Target, a RelE/ParE family toxin of a type II toxin-antitoxin system from Actinomycetes: MSDRYDLLVARPARRALTQELPIKIAMAVWELLDGALRNDPYRVGKPLRDPFVGQWVARRSSYRVRYRIDEDKHAVVVLDVRARADAYHPRRA

Starting design, a 92-residue minibinder: MSEEEKRKAFAKAVIKFLKTDLKEYEEAKKKGDTEALAKDISETIKAAVKVNPNMPKEEIIRELKEAVREAVTDPEIIEEMEELVEEVVKSQ

Predicted starting complex, target first:
Amino acid sequence: MSDRYDLLVARPARRALTQELPIKIAMAVWELLDGALRNDPYRVGKPLRDPFVGQWVARRSSYRVRYRIDEDKHAVVVLDVRARADAYHPRRA
Amino acid sequence: MSEEEKRKAFAKAVIKFLKTDLKEYEEAKKKGDTEALAKDISETIKAAVKVNPNMPKEEIIRELKEAVREAVTDPEIIEEMEELVEEVVKSQ
């Protein structure tokens, strides 16, 4: 049984996952995207308001995901992924 | 899900990202500047090596070349990208 959404990952999000994020954070992001986000994108995040109407954000302790839901294609389009500042503070002496 | 299962799932995702990058590169080649996309492709190849730490490099090269042939139709671009795969993986 599956009414899961297809997942489309835009270039800024692909760059984040392959180049910008620490690998452990990228793996955690992918678990969210390929799991809960595809299962129920309306519950995973909250809708944004003007000027970003139509976009959504899902926040977790170490990252946030910005996305939109394309019901015509039954797909979630992941627009951007960013680490949260408190997730990996630079180490200091 | 175990750490190894999460790593394997993400490794499959990186292959999908590479295919998407390659398809965009092929389309962009008709329009001119592809330098930024070629850099992204190189970085995605590096990510594939990093996420598969126990896989022999020859096996990684074979899988990534297969992804190139699945994503790209232009034989000149296929040759270009297969060479890039070898170069980048071997440099890791």

The site is mostly helical. It presents a basic cluster of Arg11, Arg14 and Arg15, the polar Thr18 and Gln19, a nonpolar surface formed by Val9, Leu17, Ile23, Ala26, Met27 and Trp30, and the acidic Glu31. The binder meets it with two helices. All structures here are modeled, and every effect on binding is a prediction rather than a measurement.

The first candidate carries F17V/T20D on the binder's first helix. Phe17 lies against the target's Val9, Arg14, Leu17 and Trp30, while Thr20 touches Arg14. The pair is predicted to bind worse than the starting design. Asp20 still touches that arginine, but Val17 reaches only the target's Arg14 and Thr18, and new contacts elsewhere do not compensate. Losing the ring's nonpolar packing is a plausible cause, though neither mutation is tested alone.

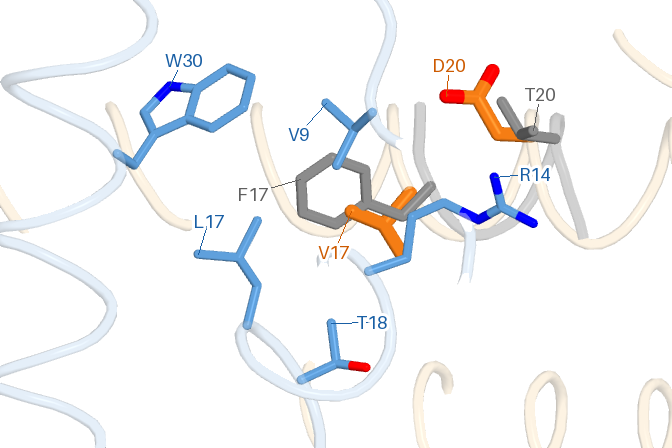
F17V/T20D near the target's Val9, Arg14, Leu17, Thr18 and Trp30, with old side chains in gray, new ones in orange and target residues in blue. The close-ups each come from a single predicted structure, whose polar contacts are dashed; the text follows the consensus of the predictions, so the two can differ.

K6S shortens a lysine early in the same helix that rests on the target's Glu31 and forms a salt bridge with it. Predicted affinity is essentially unchanged. Ser6 only grazes the target's Met27 and Glu31, and the binder's Met1 now leans on the glutamate. The bridge appears dispensable, perhaps because water competes well for charges at the edge of an interface.

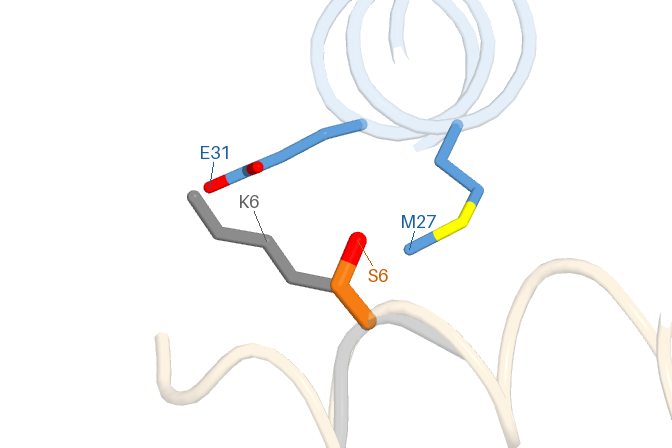
K6S beside the target's Met27 and Glu31.

On the second helix, A47D replaces an alanine that sits against the target's Thr18. This mutation is expected to reduce affinity. Asp47 keeps the contact, but the binder's Phe10 loses the target's Leu17. A carboxylate is costly to strip of water, and here it probably finds no positive partner to repay that cost.

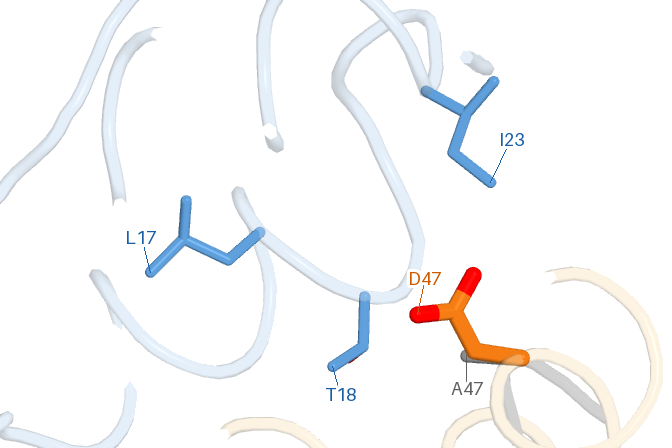
A47D with the target's Leu17, Thr18 and Ile23.

E24Y/T44R alters both helices. The binder's Glu24 forms a salt bridge with the target's Arg14, and Thr44 just brushes the target's Thr18. The candidate ranks worse. Tyr24 hardly meets the target, while Arg44 hydrogen-bonds to its Thr18 and Gln19 but crowds the like-charged Arg14. The binder's Asp40 also loses its hydrogen bond to that glutamine. Removing an acid and adding a base beside an arginine cluster probably outweighs the new bonds, although the two effects cannot be separated.

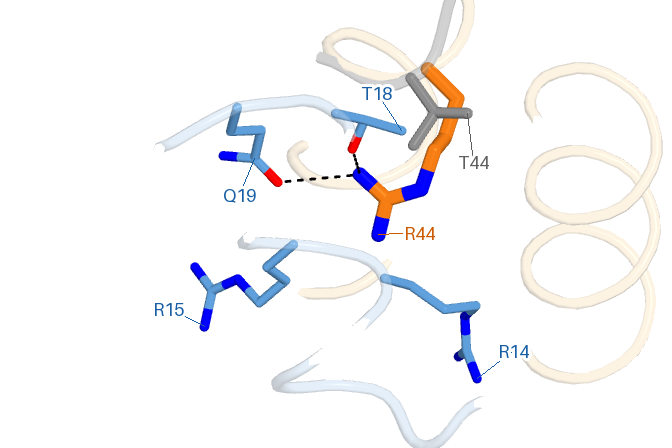
T44R among the target's Arg14, Arg15, Thr18 and Gln19.

K6M/D40Q removes two charges: Lys6, paired with the target's Glu31, and Asp40, which bridges to the target's Arg11 and Arg15 and hydrogen-bonds to Gln19. The combination is predicted to be tolerated, without gain, so the starting design remains the current lead. Met6 lies along the target's Met27, Ala28 and Glu31, whereas Gln40 makes only glancing contacts. The binder's Glu24 picks up a salt bridge to the target's Arg11, which together with the methionine's packing may offset the losses.

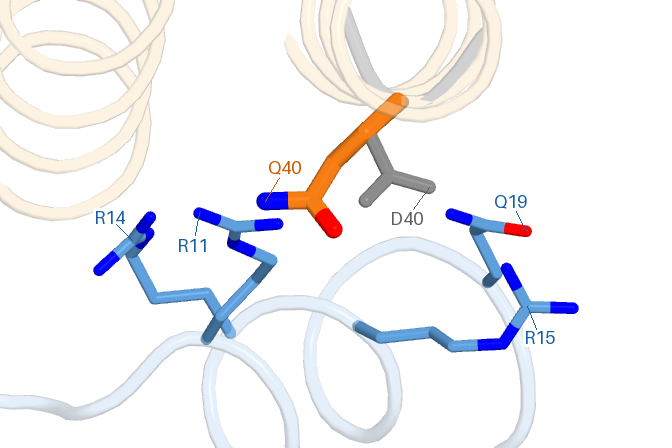
D40Q facing the target's Arg11, Arg14, Arg15 and Gln19.

F10S substitutes serine for a first-helix ring nestled among the target's Leu17, Ala26, Met27 and Trp30. Predicted affinity is far lower. The complex can no longer be modeled with confidence, so no new contacts can be assigned. A small polar side chain would leave this nonpolar surface unfilled, suggesting that the ring anchors the binder.

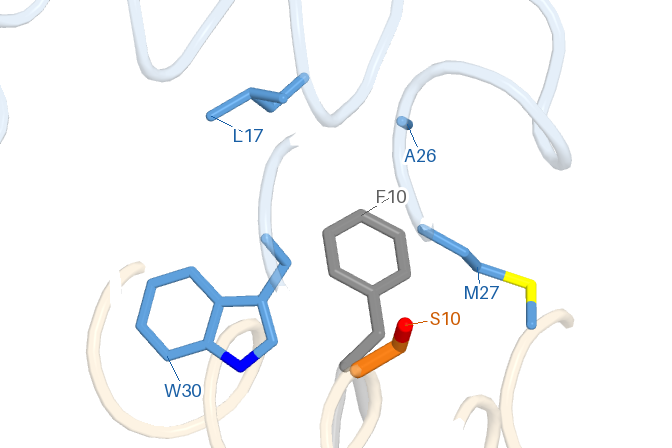
F10S with the target's Leu17, Ala26, Met27 and Trp30.

In A36N, the mutated second-helix alanine meets the target's Arg11 through a backbone hydrogen bond. The candidate ranks about level with the current lead. Asn36 makes the same bond, as is reasonable for an interaction that does not use the binder's side chain.

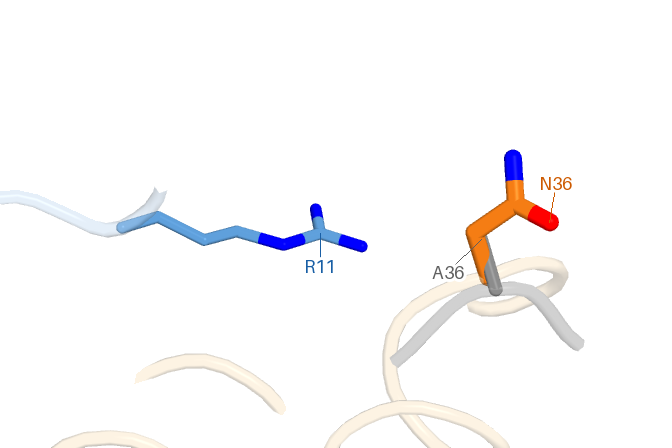
A36N next to the target's Arg11.

A47M returns to the alanine facing the target's Thr18. Methionine is predicted to be tolerated, though no better. It keeps that contact and extends to the target's Ile23. Since a larger side chain fits, the penalty for aspartate more likely reflects charge or polarity than size.

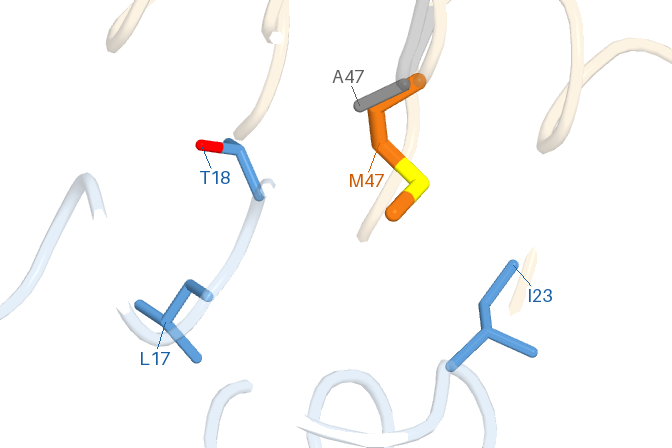
A47M with the target's Leu17, Thr18 and Ile23.

E43Q/A47L changes the same alanine along with Glu43, one turn away, which rests on the target's Gln19. Predicted affinity stays about the same. Gln43 retains that contact, and Leu47 spans the target's Thr18 and Ile23, while a few contacts elsewhere come and go. As with methionine, extra nonpolar bulk seems to be accommodated but unrewarded, and the pair is not kept.

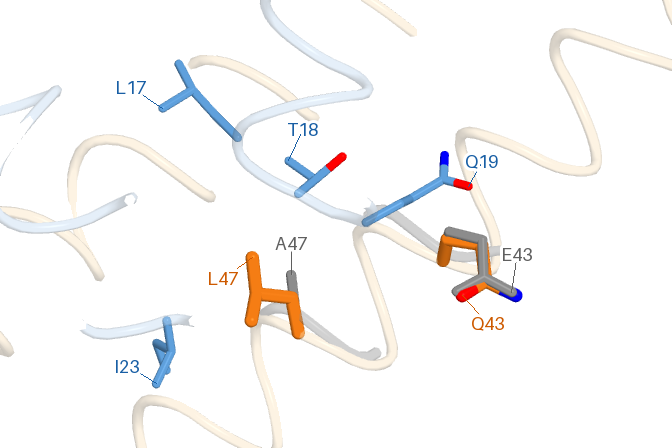
E43Q/A47L alongside the target's Leu17, Thr18, Gln19 and Ile23.

D21E lengthens a first-helix acid that forms a salt bridge with the target's Arg14. The candidate is predicted to bind better and becomes the current lead. Glu21 keeps the bridge, the binder's Glu24 gains one to the target's Arg11, and the binder's Phe17 adds the target's Thr18. Meanwhile the binder's Thr20, Ala36 and Leu37 lose their contacts with the arginines. The extra methylene may allow a more relaxed ion pair, and glutamate also suits a helix better than aspartate does.

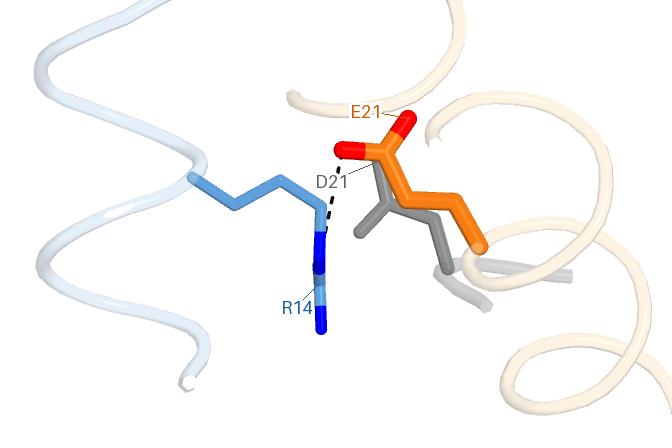
D21E opposite the target's Arg14.

On this background, K6I replaces the lysine paired with the target's Glu31. It is predicted to be severely damaging, and no reliable bound arrangement emerges. Loss of the salt bridge is an unconvincing reason, because the serine and methionine candidates also lack it, albeit before D21E. Isoleucine's branching near the backbone might be awkward here, but the contacts do not explain the result.

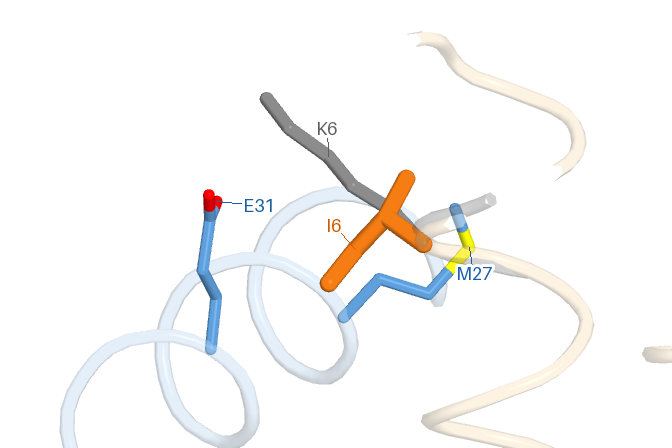
K6I laid onto the earlier design's pose, near the target's Met27 and Glu31.

A13G removes a first-helix methyl group that touches the target's Trp30. The predicted effect is neutral. Gly13 has little contact with the tryptophan, but the binder's Ala9 gains a backbone hydrogen bond to it. The methyl group either contributes little or is compensated by this bond.

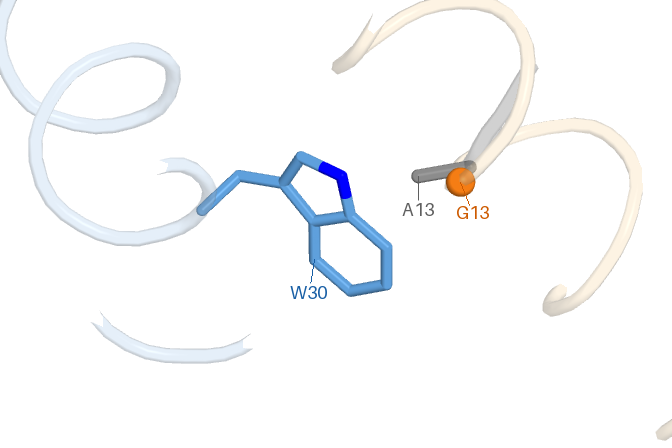
A13G beside the target's Trp30.

F10Y/D74N adds a hydroxyl to the ring lying among the target's Leu17, Ala26, Met27 and Trp30, and neutralizes a loop aspartate that has no consistent contact with the target. The candidate is predicted to bind far better, and both mutations join D21E in the current lead. Tyr10 preserves the packing on the target's Ala26, Met27 and Trp30 and hydrogen-bonds to the backbone of Leu17, while Asn74 stays clear of the interface. A hydrogen bond sheltered by nonpolar packing is an attractive explanation, but no candidate isolates it, and the loop mutation may also contribute.

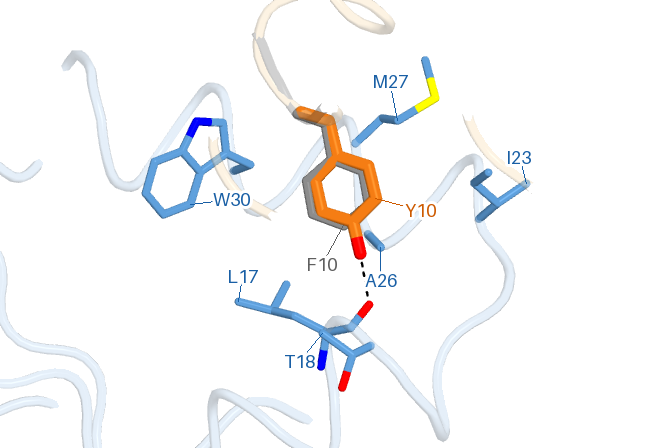
F10Y among the target's Leu17, Thr18, Ile23, Ala26, Met27 and Trp30.

E21R reverses the charge of the glutamate that lies against the target's Arg14 and pairs with it. This candidate ranks far worse. Arg21 puts a positive charge close to that arginine, and the binder's Lys50 loses a contact it had with the target's Ile23. Trading attraction for repulsion is the likely cause, consistent with both acids forming a bridge here.

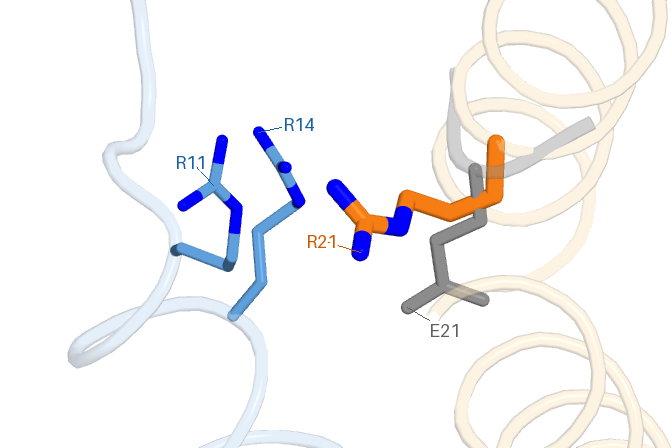
E21R facing the target's Arg11 and Arg14.

E24W replaces the nearby glutamate, which bridges to the target's Arg11 and Arg14. Binding is predicted to be much the same, and the mutation is not kept. Trp24 lies against the target's Arg11, and the binder's Tyr10 gains contact with the target's Ile23. Packing an aromatic ring on arginine may make up for the lost bridges. The result also hints that T44R mattered in E24Y/T44R, although the ring and the background differ.

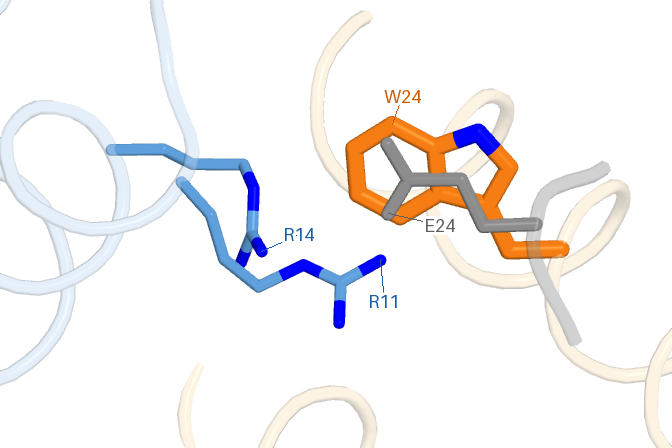
E24W with the target's Arg11 and Arg14.

E43L makes the second-helix residue resting on the target's Gln19 nonpolar. It is predicted to be tolerated, with no advantage. Leu43 keeps the contact, as glutamine did, suggesting that this position does not depend on charge.

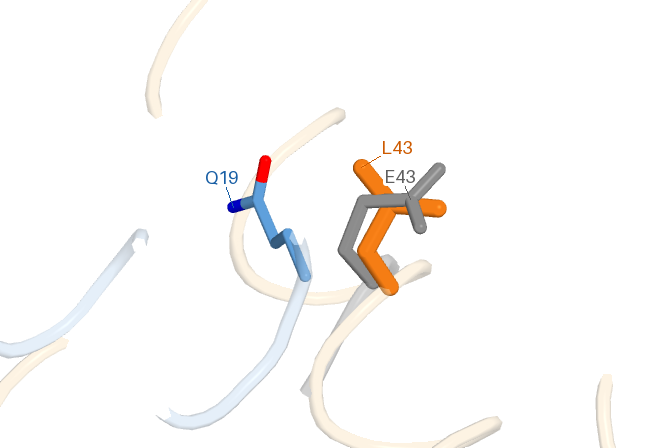
E43L against the target's Gln19.

The best design overall carries F10Y/D21E/D74N. It ranks far better than the start, and its interface is modeled with confidence.

Its sequence is: MSEEEKRKAYAKAVIKFLKTELKEYEEAKKKGDTEALAKDISETIKAAVKVNPNMPKEEIIRELKEAVREAVTNPEIIEEMEELVEEVVKSQ

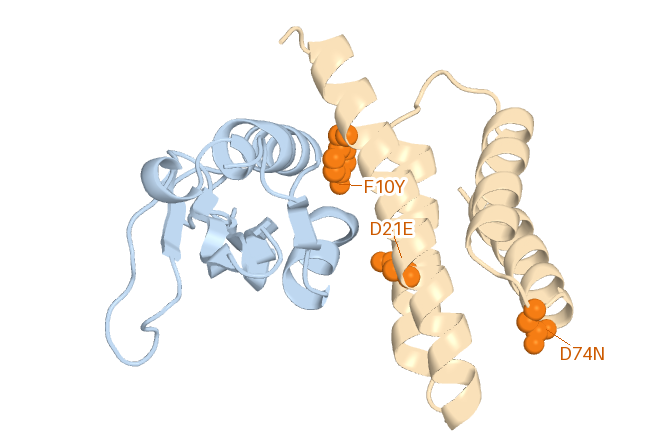
The whole final complex, with the target in pale blue, the binder in pale orange and the side chains that differ from the start as orange spheres.

Against this target, the predictions favor a binder whose first helix combines aromatic packing with a well-placed acid. Position 10 wants a ring on the target's Ala26, Met27 and Trp30, with tyrosine, tested together with Asn74, also bonding to the backbone of Leu17. Phenylalanine is worth keeping at position 17, where it covers the target's Val9, Leu17 and Trp30. Position 21 wants a negative charge facing the target's Arg14, with glutamate preferred to aspartate.

The surrounding binder positions appear more forgiving. Position 24 accepts glutamate or tryptophan, position 47 accepts alanine or a larger nonpolar residue, and positions 13, 36, 40 and 43 tolerate the replacements tried without a predicted gain. The predictions argue against shrinking the aromatic anchors, bringing positive charge near the target's Arg14, and placing aspartate at position 47 or isoleucine at position 6.